The target is the probable Fe(2+)-trafficking protein from bacteria.

Target sequence: MSRTVMCRKYHEELPGLDRPPYPGAKGEDIYNNVSRKAWDEWQKHQTMLINERRLNMMNAEDRKFLQQEMDKFLSGEDYAKADGYVPPSA

Starting nanobody sequence, numbered sequentially along the chain: QLQLVESGGGLVQAGGSMRLSCAASGSVSGYLMGWHRQAPGKQRELVAAIMAGVANYDDSVKGRFTISRDNTKNTVYLQMNSLKVEDTAVYYCARMALWGSPEDAYWGQGTQVTVSS

Modelled complex:
Amino acid sequence: MSRTVMCRKYHEELPGLDRPPYPGAKGEDIYNNVSRKAWDEWQKHQTMLINERRLNMMNAEDRKFLQQEMDKFLSGEDYAKADGYVPPSA
Amino acid sequence: QLQLVESGGGLVQAGGSMRLSCAASGSVSGYLMGWHRQAPGKQRELVAAIMAGVANYDDSVKGRFTISRDNTKNTVYLQMNSLKVEDTAVYYCARMALWGSPEDAYWGQGTQVTVSS
């Protein structure tokens, strides 16, 4: 039975990862707050960015760029805009 | 916890070749995998990294070392050719976070490579 998390990106309970993808606080944050769906989508996007931008993983600036793109991609703010929920009229 | 186990190290003469293996207890696909080395009295340094099928190298090993992986075996390799005495070090496999601190990586226990003249 898969564990679920309240996914930061999609704002709903979705299956989570089986383990933290990295050790430490940021790995735990992803484990607790990012669904398997969002993580898998990020990994596809990550591959596209590396290939299109010819990123060099030995280069700290290129790793920082990719980290910033990860944070934006997994952000709940992007999902909230895409969700478009309009509350009932008061 | 992800476990990484290096193998293939040993003694080799300068100019020789050696292949290191890193067996992972979980997926290596989709992650930044790297080989680091630490010579006595020196800081650990990243010499090769692979992610998304793209390999990158430190200038000191470029053209001599090749990192590769087999996702079906969850194994990462380092082919080392034209070895030099200065390549002598303990070699570590790592699954690295993008933000780059050593505490944010899963590490193997290392394998010794000794290059004799």

All complexes described here are computed models, and the binding outcomes drawn from them are predictions rather than measurements.

## Round 1: position 105

With a mutation of A to Y at position 105 in the binder's CDR3, affinity for the target is predicted to increase. Both side chains only graze target P23, so the benefit may be indirect: binder L32 gains contact with target R63 and binder R95 with target Y22, although binder A52 leaves target I50. This variant becomes the baseline.

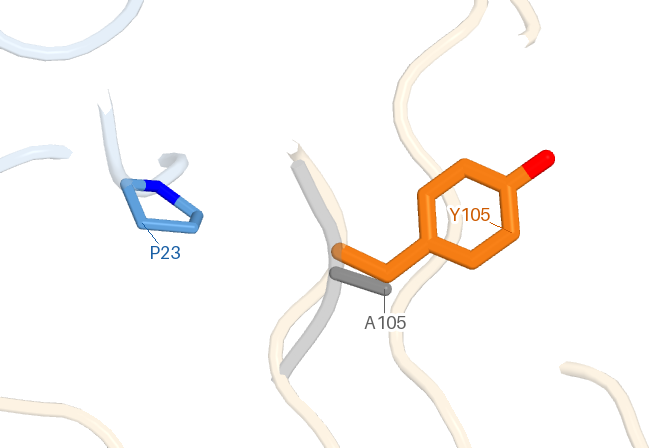
A to Y at position 105, with the old side chain in gray, the new one in orange and target P23 in blue. Only one of the repeated predictions is pictured each time, with dashes for its possible hydrogen bonds; the discussion ignores those that don't recur across predictions.

## Round 2: position 58

The variant with D to A at position 58 in CDR2 is expected to bind on par with the baseline. Either residue makes only marginal contact with target M58, which suggests that the carboxylate contributes little. The baseline keeps D58.

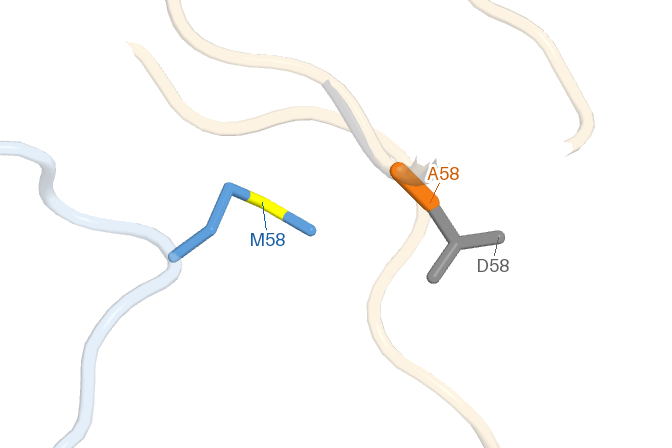
D to A at position 58, beside target M58.

## Round 3: position 95

There is reason to expect that R to G at position 95 in CDR3 makes binding much weaker. The arginine hydrogen-bonds to the backbone of target P21 and rests against Y22, whereas glycine holds no stable contact. Binder G30 and Y31 also lose their hydrogen bonds to the target, so the arginine may help seat CDR1. R95 stays.

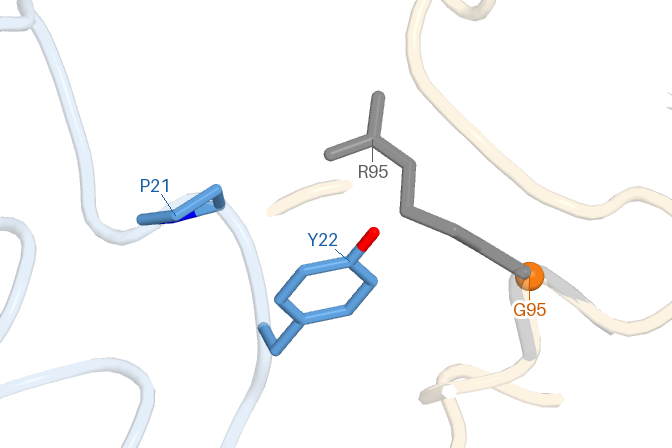
R to G at position 95, with target P21 and Y22.

## Round 4: positions 58 and 106

The variant combining D to E at position 58 with Y to V at position 106 is predicted to bind worse. Binder E58 reaches target M58, but in CDR3, valine gives up the tyrosine's hydrogen bond to the target P20 backbone and most of its contact with P21, Y22 and P23. That loss is the likelier cause, though neither mutation is tested alone. Neither is kept.

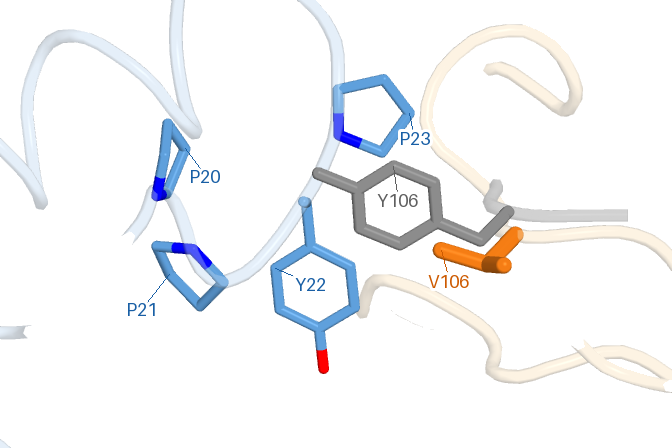
Y to V at position 106, with target P20 through P23.

## Round 5: positions 51 and 98

With M to A at position 51 and L to V at position 98, predicted affinity increases. In CDR2, alanine surrenders most of the methionine's contact with target Q46, I50 and M57, while in CDR3, valine still lies against target L66 and Q67. Binder A52 regains target I50, binder Y31 trades target P21 for Q43, and binder L32 leaves target R63. Smaller side chains may let the loops settle differently, but the credit cannot be divided. Both mutations enter the baseline.

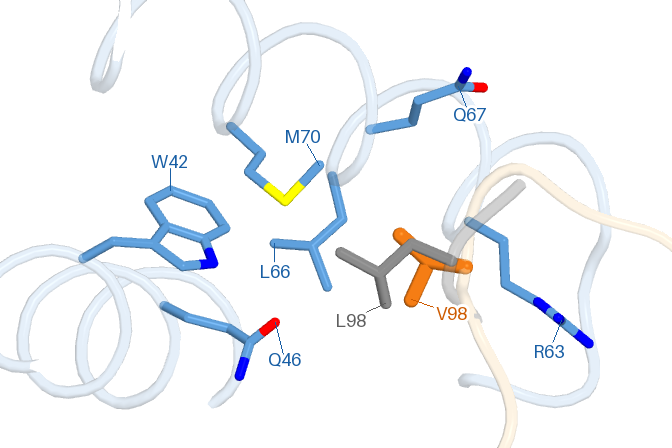
L to V at position 98, among target residues including L66, Q67 and M70.

## Round 6: positions 54 and 98

The variant with V to T at position 54 and V to R at position 98 is expected to show weaker binding than the baseline. In CDR2, the more polar threonine loosens a hydrophobic contact with target I50. Arginine keeps target L66 and Q67 and adds hydrogen bonds to Y22 and Q46, which may not repay the cost of placing a charge in partly nonpolar surroundings. Either mutation could be responsible, and both are dropped.

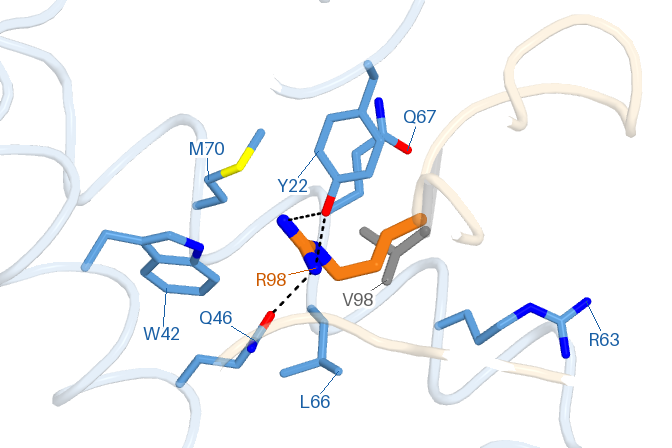
V to R at position 98, with target residues including Y22, Q46, L66 and Q67.

## Round 7: positions 31 and 97

There is reason to expect that Y to H at position 31, together with A to D at position 97, weakens binding greatly. In CDR1, the tyrosine sits against target Y22, W39 and Q43 and hydrogen-bonds to W39, while histidine merely brushes Q43. Binder D97 still meets target Y22 but lacks the alanine's backbone hydrogen bond to target R63. Both losses plausibly matter, and the baseline stands.

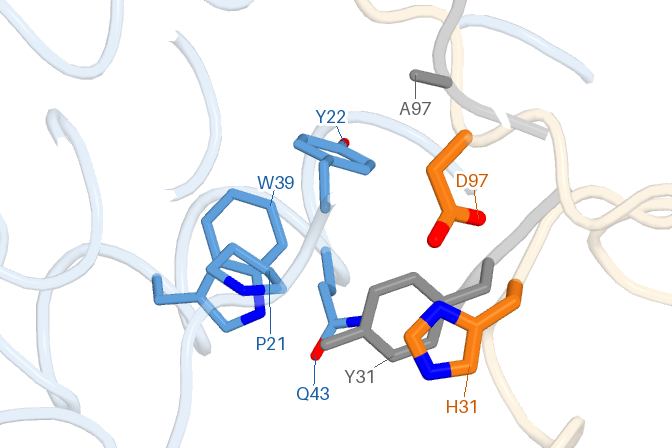
Y to H at position 31 and A to D at position 97, with target P21, Y22, W39 and Q43.

## Round 8: position 31

The variant with Y to L at position 31 alone is predicted to bind far worse. Leucine finds no lasting contact, binder G30 loses its hydrogen bonds to target Q43 and Q46, and binder R95 shifts its hydrogen bond from target P21 to Y22. Hydrophobicity apparently cannot replace the reach and hydroxyl of tyrosine, which is retained.

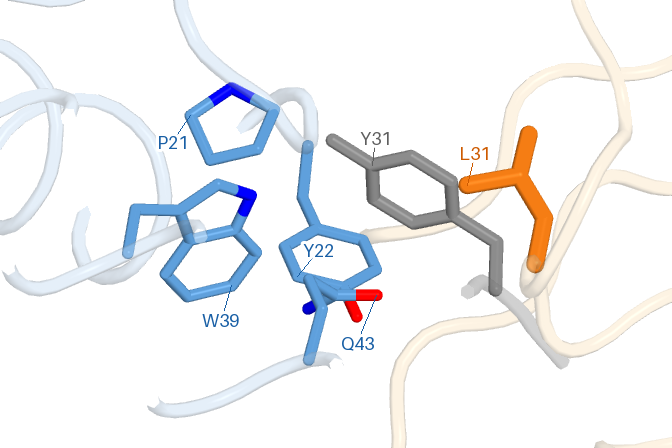
Y to L at position 31, with target P21, Y22, W39 and Q43.

## Round 9: position 98

With V to E at position 98, affinity is expected to stay about the same. Glutamate hydrogen-bonds to target Y22 and W42 and lies against Q46 and L66, but gives up Q67. The new bonds may roughly offset the cost of stripping water from a carboxylate. The baseline keeps V98.

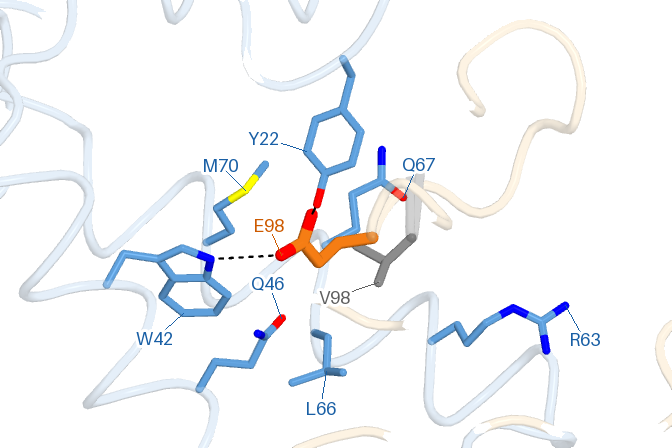
V to E at position 98, with target residues including Y22, W42, Q46 and L66.

## Round 10: position 95

The variant with R to K at position 95 shows weaker predicted binding than the baseline. Lysine preserves both the hydrogen bond to the target P21 backbone and the contact with Y22, so the contacts do not explain the decline. Arginine's flat guanidinium group may simply suit the aromatic neighbor better. R95 remains.

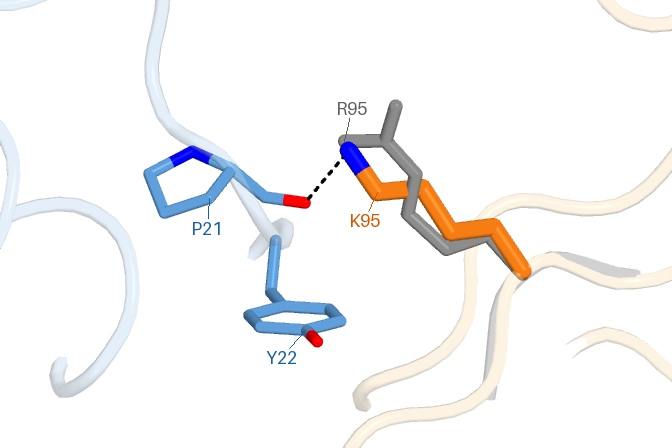
R to K at position 95, with target P21 and Y22.

## Round 11: positions 29 and 95

There is reason to expect that S to K at position 29, paired with R to K at position 95, makes binding weaker. Position 29 in CDR1 only skims target Q43 with either residue, and binder K95 again keeps the arginine's contacts. The result resembles that of K95 alone, suggesting that K29 has little effect. Neither is adopted.

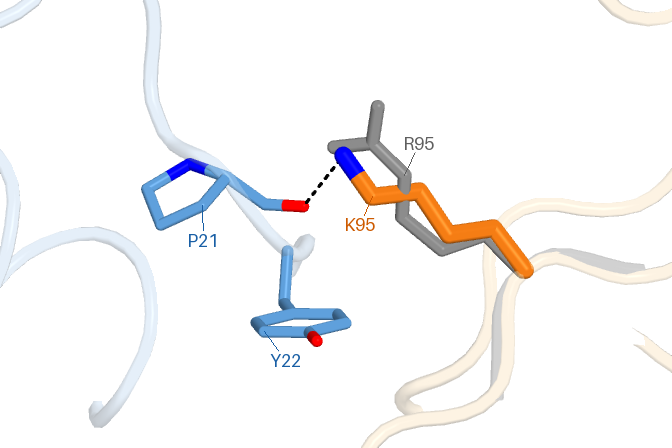
R to K at position 95 in the double variant, beside target P21 and Y22.

## Round 12: positions 31 and 49

The variant with Y to L at position 31 and A to E at position 49 is predicted to bind far worse. In CDR2, glutamate turns a faint contact into close packing and hydrogen bonds with the backbone of target M57 and M58. Leucine, however, again forfeits the tyrosine's interactions, and its effect in round 8 is large enough to account for this result. The baseline is unchanged.

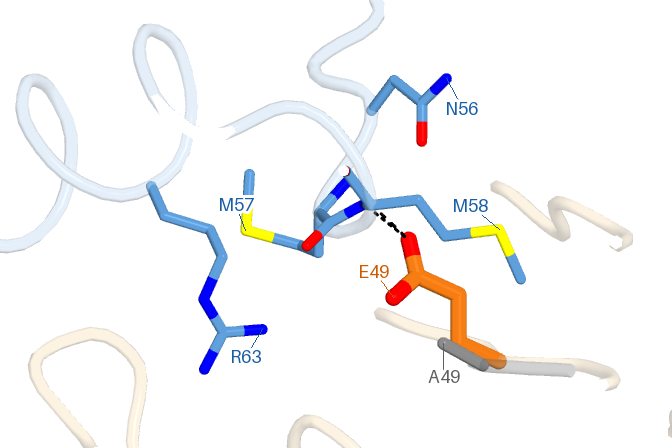
A to E at position 49, with target N56, M57, M58 and R63.

## Round 13: positions 96 and 105

With M to F at position 96 and Y to R at position 105, predicted affinity falls sharply. Position 96 in CDR3 contacts the target only lightly with either residue. In the current baseline, binder Y105 hydrogen-bonds to target R63, and arginine loses that bond and may be repelled by the like charge. A poor fit of the rigid phenylalanine is also possible. Both mutations are discarded.

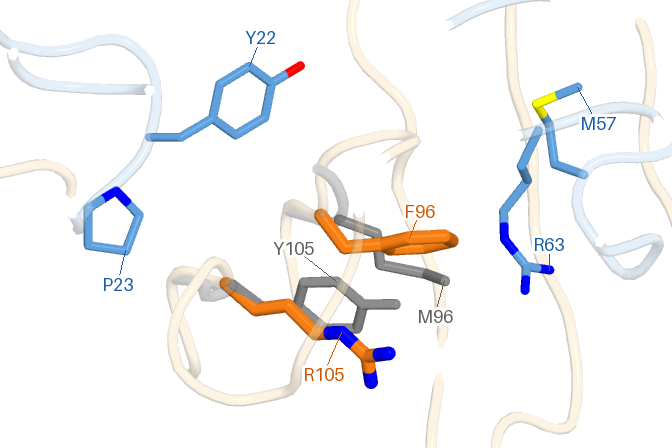
M to F at position 96 and Y to R at position 105, with target Y22, P23, M57 and R63.

## Round 14: position 31

The variant with Y to N at position 31 is expected to bind more weakly than the baseline. Asparagine scarcely reaches target Y22 and Q43 and loses W39, while binder G30 loses its hydrogen bond to target Q43. The penalty is smaller than with leucine, perhaps because a polar group is better tolerated here. Y31 stays.

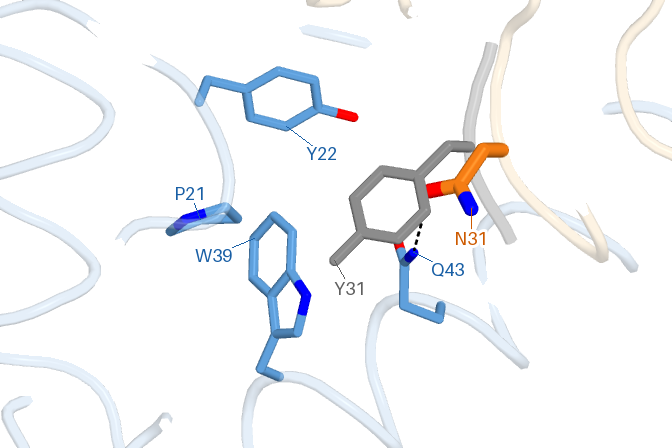
Y to N at position 31, with target P21, Y22, W39 and Q43.

## Round 15: positions 98 and 99

There is reason to expect that V to L at position 98, together with W to D at position 99, makes binding stronger. Leucine keeps target L66 and Q67, whereas aspartate retains only Q67 from the tryptophan's contacts with target Y22, K26, I30, Q67 and M70. Binder L32 regains target R63, and binder Y31 moves from target Q43 back to P21.

The smaller footprint does not readily explain the gain. Relief of crowding or attraction to target K26 and R63 could contribute, but neither mutation is isolated. Both join the baseline.

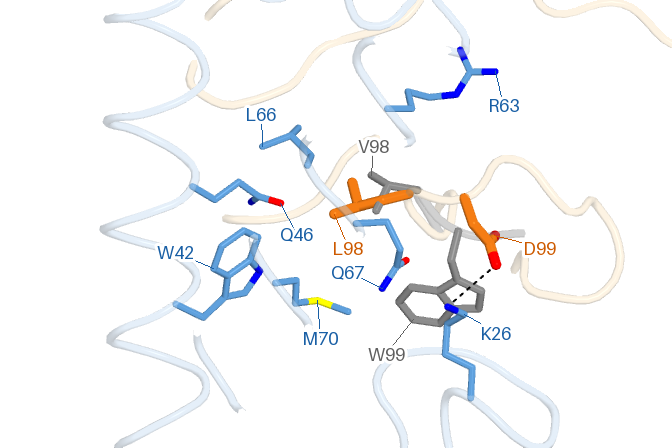
V to L at position 98 and W to D at position 99, with target residues including K26, R63, L66 and Q67.

## Round 16: positions 30 and 98

The variant with G to Y at position 30 and L to T at position 98 is predicted to bind worse. Both positions keep their interactions, with tyrosine adding contact with target Q43 and threonine a hydrogen bond to target Q67, though binder L32 leaves target R63. The contacts offer little explanation, and the cost may lie in losing glycine's flexibility or leucine's nonpolar bulk. Neither mutation is kept.

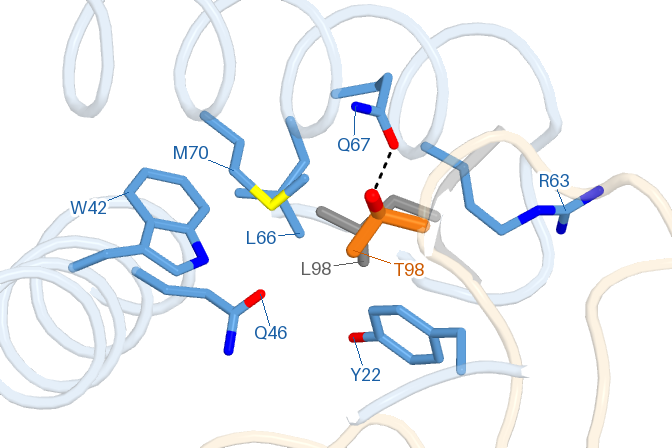
L to T at position 98, with target residues including R63, L66 and Q67.

## Round 17: positions 49 and 56

With A to W at position 49 and N to Y at position 56, affinity is expected to drop steeply. In the baseline, binder N56 lies against target N56 and M58 and hydrogen-bonds to the M57 backbone, with binder A49 at the edge of the same loop. The variant cannot be placed reliably on the target, so its contacts are unknown, although two large rings could plausibly crowd this loop. The baseline stands.

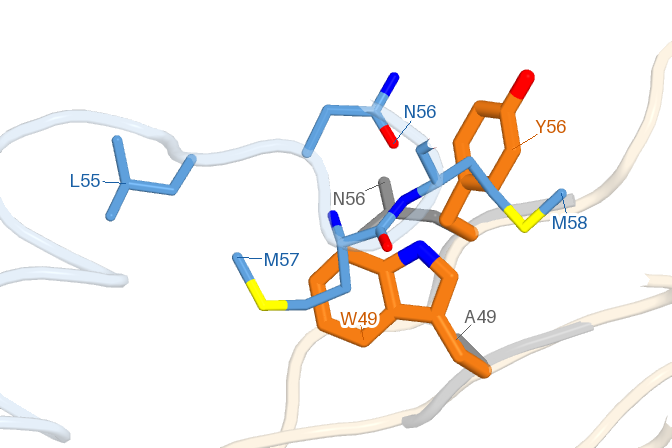
A to W at position 49 and N to Y at position 56, laid onto the baseline's pose beside target L55, N56, M57 and M58.

## The best design and what the predictions favor

The best design is the round 15 variant: QLQLVESGGGLVQAGGSMRLSCAASGSVSGYLMGWHRQAPGKQRELVAAIAAGVANYDDSVKGRFTISRDNTKNTVYLQMNSLKVEDTAVYYCARMALDGSPEDYYWGQGTQVTVSS

It carries M to A at position 51, W to D at position 99 and A to Y at position 105, with position 98 back at its starting leucine. It is predicted to bind far better than the starting nanobody, and its interface is modeled with confidence.

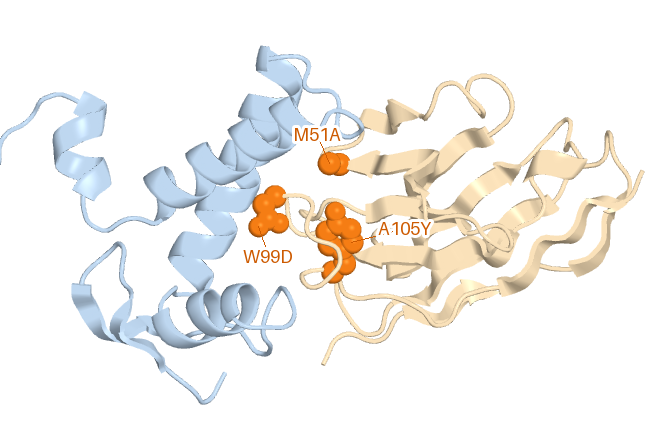
The final complex, with the target in pale blue, the binder in pale orange and the side chains that differ from the start as orange spheres.

The predictions favor a binder that holds the target's P20 to P23 loop and nearby W39 through aromatic contacts and hydrogen bonds. The clearest preferences are tyrosine at binder position 31 and arginine at 95, where even lysine falls short. Paired mutations also support tyrosine at 106 and, more tentatively, glycine at 30, whose backbone bonds to target Q43 and Q46. Tyrosine is favored over alanine at 105 despite little consistent direct contact.

Against target I50, M57 and M58, the favored CDR2 is compact, with A51, A52, V54 and a hydrogen-bonding N56. Facing target L66 and Q67, the best combination is leucine at binder position 98 and aspartate at 99, although glutamate does about as well as valine at 98.

The predictions argue against replacing binder Y31 or R95, placing large aromatics at both 49 and 56, or combining phenylalanine at 96 with arginine at 105. They also caution against choosing side chains for added contacts alone, since new hydrogen bonds at positions 49 and 98 never accompany a predicted gain.